# What Makes a Nanobody Fit Flagellar FliJ from Listeria?

The target is the flagellar FliJ protein from Listeria.

Target sequence: MKGATEMNKVDEITRQINCLSEEICETENAQHQLKRTEEALVMHFHRKKKFFNSMQIYWRTGDMANRIADRILQLQREENKTMDCLAEQQTGVRRQILALEIKEDELYRARKKAWEEDE

Starting nanobody, numbered straight along the chain: QVQLVESGGGLVQAGGSLRLSCAASGSTSGAGEMGWYRQAPGKERELVAAITSRGRTDYADSVKGRFTISRDNAKNTVYLQMNSLKPEDTAVYYCNFERVLNPDNPDDVEDYWGKGTPVTVSS

Co-folded model of the target and the binder:
Amino acid sequence: MKGATEMNKVDEITRQINCLSEEICETENAQHQLKRTEEALVMHFHRKKKFFNSMQIYWRTGDMANRIADRILQLQREENKTMDCLAEQQTGVRRQILALEIKEDELYRARKKAWEEDE
Amino acid sequence: QVQLVESGGGLVQAGGSLRLSCAASGSTSGAGEMGWYRQAPGKERELVAAITSRGRTDYADSVKGRFTISRDNAKNTVYLQMNSLKPEDTAVYYCNFERVLNPDNPDDVEDYWGKGTPVTVSS
């Protein structure tokens, strides 16, 4: 009754550490997914650029050449926007992980202090 | 304020090895992420390797398998073991430390850089 009904400080902090560790793992999984997405997008834009460059060699002058050049410029703008957005997401997730690790370290120190006080 | 002091750079022949060290001093613990960046003449600074306070590592594709980053939290020091060096690795290597100041606002960061240590790999 008495000891069982009083959740001590150590047990509560341990519960918080476990919850935080799950959040870190989920956020690390998101980071890994963004890395795979980056790799796929690099390959996607590489293949598209290679295709339009080969068309540019074949169609060197005239209306078709102008249309191909416009498509290449549009592709570069699409790539820049897409990769900038991805980089912002990667930076955000990385900083979220660091913030969660700081909280985890604070909880470990608090638990150690609570153990020492219960002695 | 955190200060970062790199050491271990120098001149080495292709195929050789170097070990870079970065000691952090000041009012910080080992929390956050430490990394090595490099900048060759006329090029943008690029990430080489990073290590988090939990010990997770990340490497540039160009150095995977040849370079190893490690961290000694007790000494507030990060190391970069560089093996099988190539002339393309020639650059100034900079140590970086980044930490989140307020965990409730992850965009509120401290970002520290060393002065850099030159590495030259001759062919």

Every structure and every outcome below comes from a structure prediction model, not from a laboratory measurement.

## E33V + S53Y + P106E

True or false: putting E33V in CDR1, S53Y in CDR2 and P106E in CDR3 would boost the binder's affinity for the target.

Result: False; affinity is predicted to go down, and the starting design remains the best design so far. In that design, the binder's E33 forms a salt bridge with the target's R94 and rests against L98. S53 has no steady contact, while P106 sits against the target's R95, Q96 and A99. For the mutant, the model settles on no trustworthy placement, so the new side chains' contacts can't be read. One likely factor is that valine has no charge to offer R94, but the three mutations came together and none can be singled out.

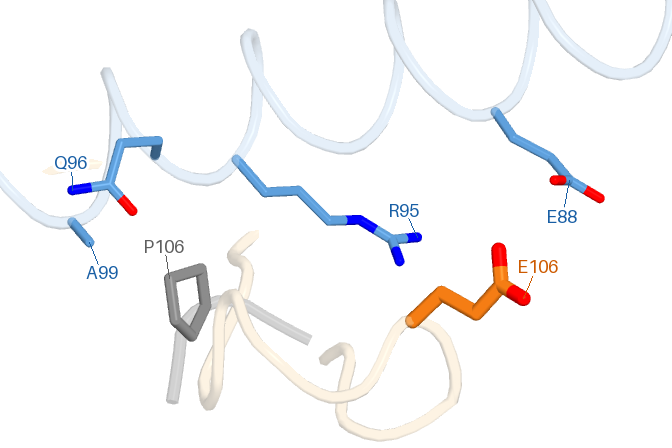
Close-up of P106E, with the old side chain in gray, the new one in orange and the target's E88, R95, Q96 and A99 in blue. Dashes in these pictures mark polar contacts in a single prediction; some don't hold up in repeat predictions, and the text doesn't count them.

## R56P

We would like to know whether the R56P mutant, changed at a single position in CDR2, should be considered a downgrade from the best design so far.

Result: Yes, a downgrade, and by prediction a large one; the starting design is kept. The binder's R56 packs against the target's E28 and pairs with its negative charge. Proline is short and uncharged, so it cannot replace that salt bridge, which probably explains much of the loss. The model no longer places the binder with any confidence.

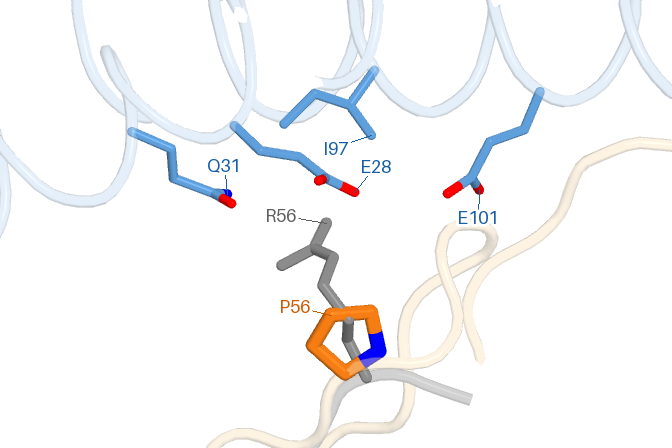
Close-up of R56P, with the target's E28, Q31, I97 and E101 drawn.

## E33D + R54N + D107S

Does the mutant carrying E33D in CDR1, R54N in CDR2 and D107S in CDR3 gain or lose affinity for the target compared with the best design so far?

Result: It is predicted to lose affinity, by a wide margin, so the starting design still stands. There, the binder's E33 pairs with the target's R94 and touches L98. R54 lies on E101 and forms a salt bridge with E104, and D107 only grazes R95. E33D keeps the negative charge on a shorter side chain, whereas R54N gives up a positive charge that faces acidic residues. That second change may weigh heavily, but this mutant alone can't show it, and its binding pose is too uncertain to interpret.

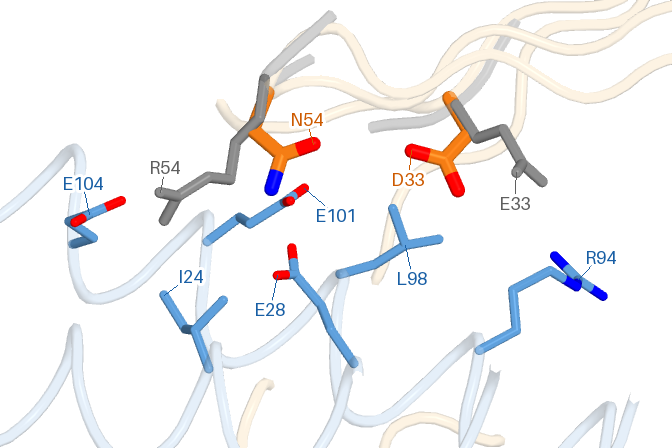
Close-up of R54N and E33D, with the target's I24, E28, R94, L98, E101 and E104 drawn.

## D58Y

Would D58Y, in CDR2, leave the binder binding the target any differently from the best design so far?

Result: Yes, more strongly, according to the prediction, and the binder carries Y58 from here on. D58 had little more than a glancing contact with the target's K35. Y58 packs against the target's Q31 and R94, plausibly because its large aromatic ring offers more surface than a small acid. Other contacts shift too. The binder's R54 adds a hydrogen bond to the backbone of E101 and a salt bridge with D105, and D61 pairs with K35. In exchange, E33 no longer packs on L98, E98 loses its salt bridge with R94 and V100 loses its packing on R95.

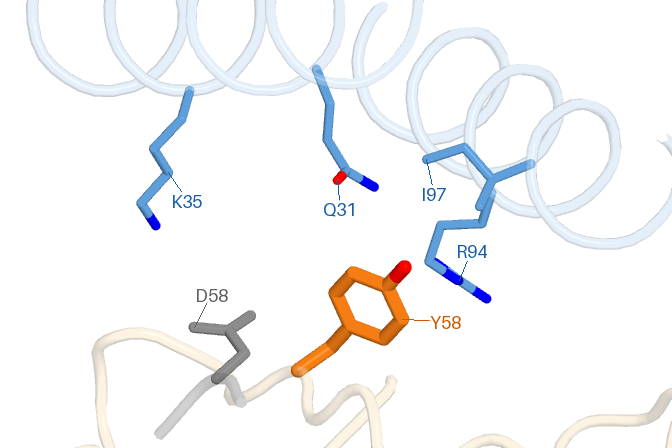
Close-up of D58Y, with the target's Q31, K35, R94 and I97 drawn.

## R54Q

May I ask whether the R54Q mutant, altered in CDR2, binds the target less or more avidly than the best design so far?

Result: Less avidly, and the predicted drop is large, so R54 stays. In the best design so far, this arginine packs on the target's E101, hydrogen-bonds to that residue's backbone and forms salt bridges with E104 and D105. Glutamine is polar but neutral, so it can't form those salt bridges; that is the likeliest reason for the fall. The model finds no dependable pose for the mutant.

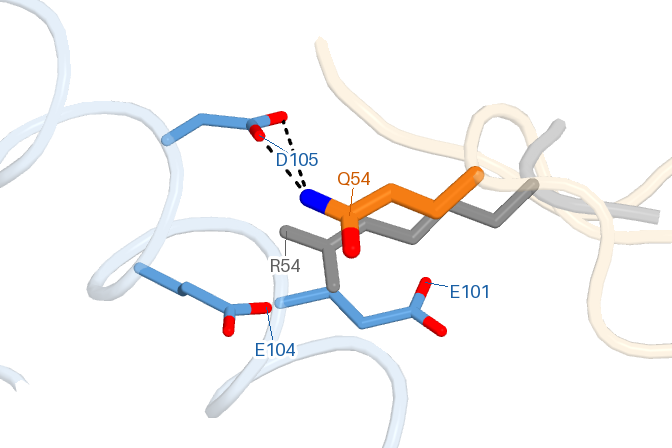
Close-up of R54Q, with the target's E101, E104 and D105 drawn.

## A31T + G32S + P106K

How would binding to the target shift if the binder took on A31T and G32S in CDR1 together with P106K in CDR3?

Result: It would likely weaken, and the best design so far is unchanged. Beforehand, the binder's A31 packs on the target's I102, G32 lightly brushes L98, and P106 covers R95, Q96 and A99. In the mutant, T31 and S32 hold no steady contact, while K106 forms a salt bridge with D84. The whole binder has also moved to a different pose, so this is not a simple exchange of contacts. The new salt bridge apparently doesn't make up for what is lost, though the mutations can't be judged separately.

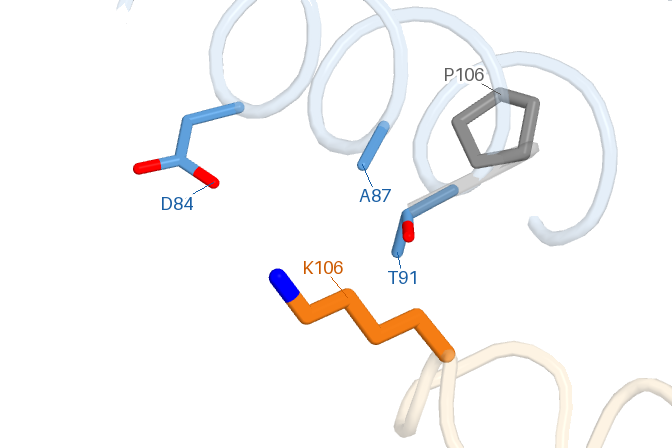
Close-up of P106K, with the target's D84, A87 and T91 drawn.

## Y58P + E98D + D104E

True or false: combining Y58P in CDR2 with E98D and D104E in CDR3 would boost the binder's affinity for the target.

Result: False; affinity is predicted to fall far, and Y58, E98 and D104 all remain. Before the change, the binder's Y58 packs on the target's Q31 and R94, E98 pairs with R95, and D104 pairs with K103. Afterward, P58 makes only a faint contact with H32, D98 packs on and pairs with K35 instead, and E104 has no steady partner. The binder sits in a different pose. Loss of the aromatic ring may contribute, but so may either of the other mutations.

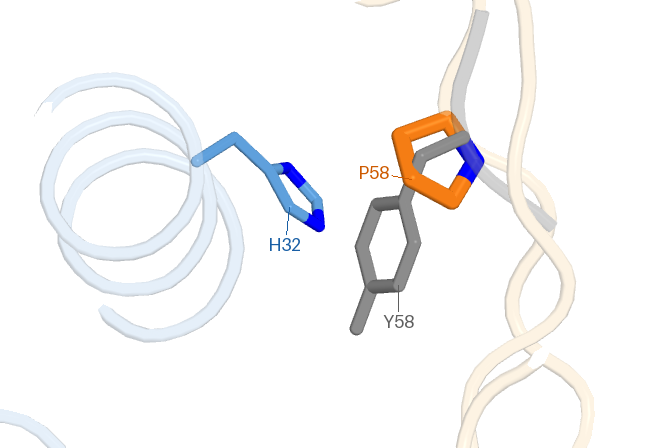
Close-up of Y58P, with the target's H32 drawn.

## Y58R

Should the Y58R mutant, changed only at this CDR2 position, be considered a downgrade from the best design so far?

Result: Yes, a downgrade, by prediction, so the tyrosine is retained. Y58 lies against the target's Q31 and R94. R58 instead packs on N29 and H32 and hydrogen-bonds to N29, with the binder in a different pose. A possible reason is charge: in the old position, arginine would bring a second positive group toward R94, which tyrosine does not. Having contacts of its own is evidently not enough for R58 to match the tyrosine here.

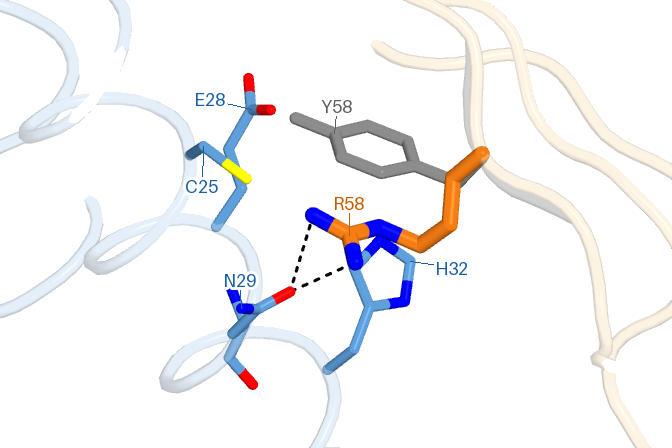
Close-up of Y58R, with the target's C25, E28, N29 and H32 drawn.

## Y58H + E98D + V100I

Does the mutant with Y58H in CDR2 and E98D and V100I in CDR3 gain or lose affinity for the target compared with the best design so far?

Result: It is expected to lose affinity, and none of the three mutations is kept. Y58 packs on the target's Q31 and R94, whereas H58 keeps only the R94 contact. D98 preserves the salt bridge that E98 makes with R95. V100 touches L98 and I102, and the larger I100 adds R95 and A99. The contacts therefore point both ways and don't clearly explain the decline. Histidine's smaller ring is one candidate, not a demonstrated cause.

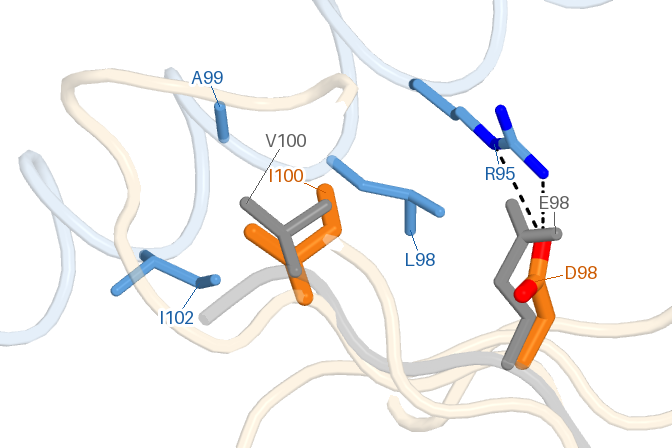
Close-up of V100I and E98D, with the target's R95, L98, A99 and I102 drawn.

## R54E

Would R54E, in CDR2, leave the binder binding the target any differently from the best design so far?

Result: Yes, much more weakly, by prediction, and R54 is kept again. The binder's arginine packs on the target's E101, hydrogen-bonds to its backbone and pairs with E104 and D105. Glutamate reverses the charge, so repulsion from those acidic neighbors probably replaces attraction. The modelled complex is no longer reliable enough to show where E54 would go.

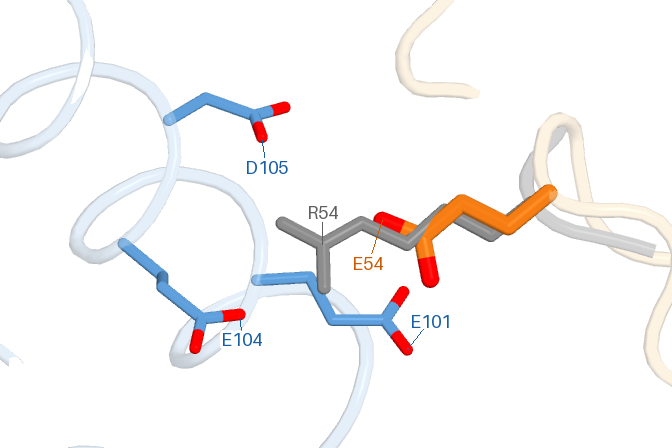
Close-up of R54E, with the target's E101, E104 and D105 drawn.

## P106E

May I ask whether the P106E mutant, now with this CDR3 mutation on its own, binds the target less or more avidly than the best design so far?

Result: Less avidly, with a large predicted loss, so P106 remains. The binder's proline packs on the target's R95, Q96 and A99. Glutamate might seem attractive beside the positive R95, yet the model can't place this mutant confidently. Perhaps a charged, flexible chain is a poor substitute for proline's compact, nonpolar surface. Because P106E is tested alone here, the loss belongs to this mutation, at least in the present design.

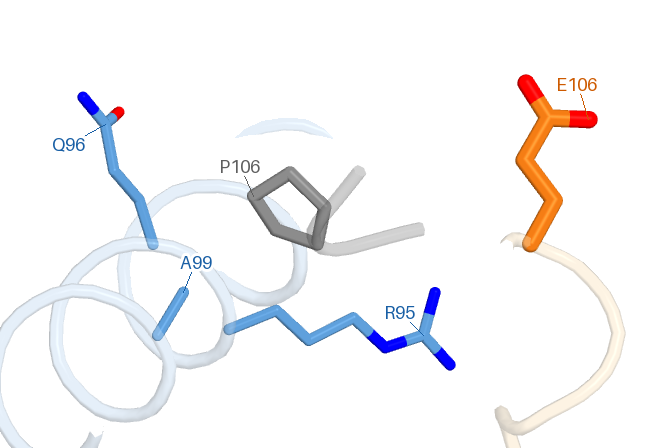
Close-up of P106E on its own, with the target's R95, Q96 and A99 drawn.

## A31P + G32N + N105D

How would binding to the target shift if the binder took on A31P and G32N in CDR1 and N105D in CDR3?

Result: It would probably strengthen, and all three mutations are carried forward. A31 packs on the target's I102; P31 packs on both I102 and E101, perhaps because proline offers more nonpolar surface than alanine. N32 touches L98 as lightly as G32 did, and position 105 has no steady contact before or after. Elsewhere, the binder's Y37 hydrogen-bonds to R94 and the backbone of Y59 hydrogen-bonds to K35, while D61 loses its salt bridge with K35. The gain belongs to the trio, since no mutant separates its members.

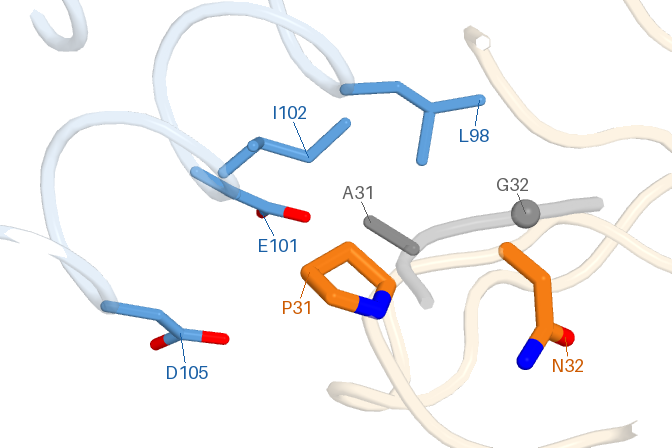
Close-up of A31P and G32N, with the target's L98, E101, I102 and D105 drawn.

## T52S

True or false: T52S, a small trim within CDR2, would boost the binder's affinity for the target.

Result: True; affinity is predicted to go up, and S52 joins the best design so far. Neither T52 nor S52 makes a steady contact with the target, so any effect must be indirect. Elsewhere, the binder's D61 now packs on the target's V42, but Y37 loses its hydrogen bond to R94 and Y58 its packing on Q31. These mixed changes do not explain the improvement.

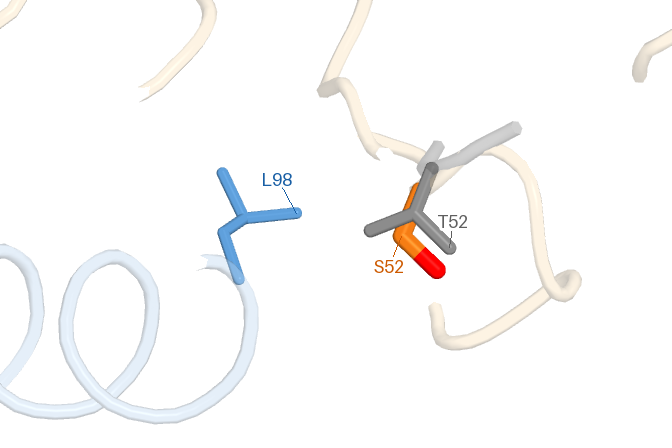
Close-up of T52S, with the target's L98 drawn.

## E98L + P103V + P106Q

Should the mutant with E98L, P103V and P106Q, all in CDR3, be considered a downgrade from the best design so far?

Result: Yes, a downgrade, by prediction, and the CDR3 stays as it was. E98 forms a salt bridge with the target's R95; L98 can only pack on it, having no charge. P103 covers A99, I102 and K103, but V103 keeps only I102. P106 touches R95, Q96 and A99, and Q106 loses A99. Y58 gains a hydrogen bond to Q90, which evidently doesn't compensate. Reduced charge pairing and packing together fit the result, without showing which mutation matters most.

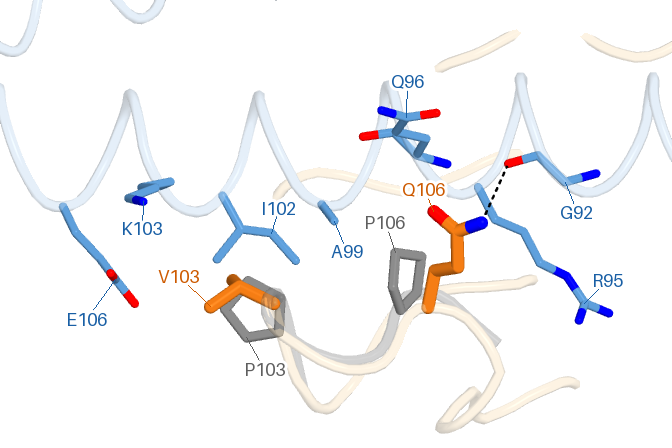
Close-up of P106Q and P103V, with the target's G92, R95, Q96, A99, I102, K103 and E106 drawn.

## R54P

Does the R54P mutant, changed in CDR2, gain or lose affinity for the target compared with the best design so far?

Result: It is predicted to lose affinity, and heavily, so R54 stays in place. The arginine packs on the target's E101 and forms salt bridges with E101, E104 and D105. Proline has no charge with which to replace them, the probable reason for the loss. No convincing pose emerges for the mutant.

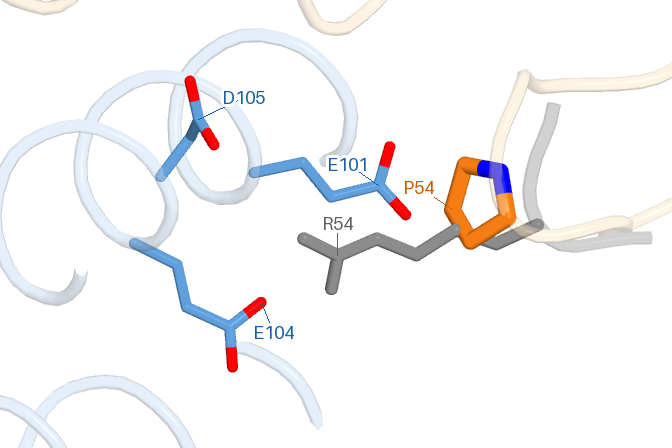
Close-up of R54P, with the target's E101, E104 and D105 drawn.

## The overall best design

The overall best design is the one reached with T52S. It combines A31P, G32N, T52S, D58Y and N105D, and is predicted to bind far better than the starting design.

Final sequence: QVQLVESGGGLVQAGGSLRLSCAASGSTSGPNEMGWYRQAPGKERELVAAISSRGRTYYADSVKGRFTISRDNAKNTVYLQMNSLKPEDTAVYYCNFERVLNPDDPDDVEDYWGKGTPVTVSS

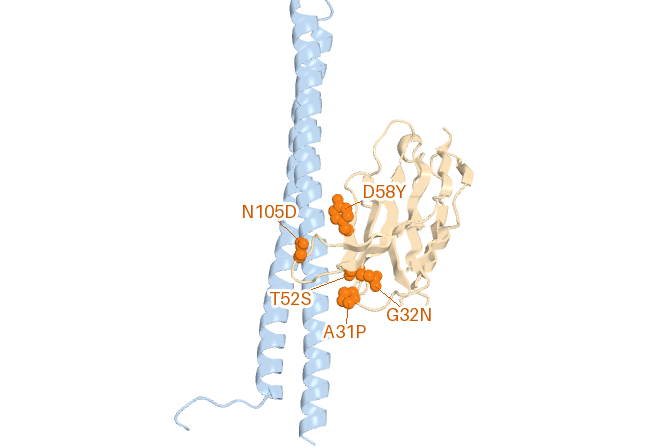
The whole final complex, with the target in pale blue, the binder in pale orange and the side chains that differ from the start as orange spheres.

## What this target wants from a binder

The predictions favor matching charges across the interface. The target's acidic E28, E101, E104 and D105 call for long, positive side chains. R54 is the clearest case: glutamine, glutamate and proline each cause a large predicted loss on their own. R56 also looks important, although only proline was tried there.

The target's basic R94 and R95 suit acids, supplied by the binder's E33 and E98. Replacements at both positions appear only in losing groups, so keeping glutamate is sensible but not proven necessary. D104, which pairs with the target's K103, deserves the same caution.

Around R95, Q96 and A99, the predictions favor compact P106. Glutamate alone is strongly disfavored; lysine and glutamine appear only in weaker combinations. Nearby, V100 and P103 supply further packing.

At position 58, tyrosine is favored over aspartate and arginine in direct comparisons, while histidine and proline were tested only in groups. Its packing on Q31 later disappears, so its exact role remains open. P31 is a promising partner for E101 and I102, though its benefit is not separated from that of N32 and D105. S52 is favored for reasons the contacts do not reveal.

Above all, avoid removing or reversing the positive charge at 54, placing proline at 56, or putting a negative charge at 106.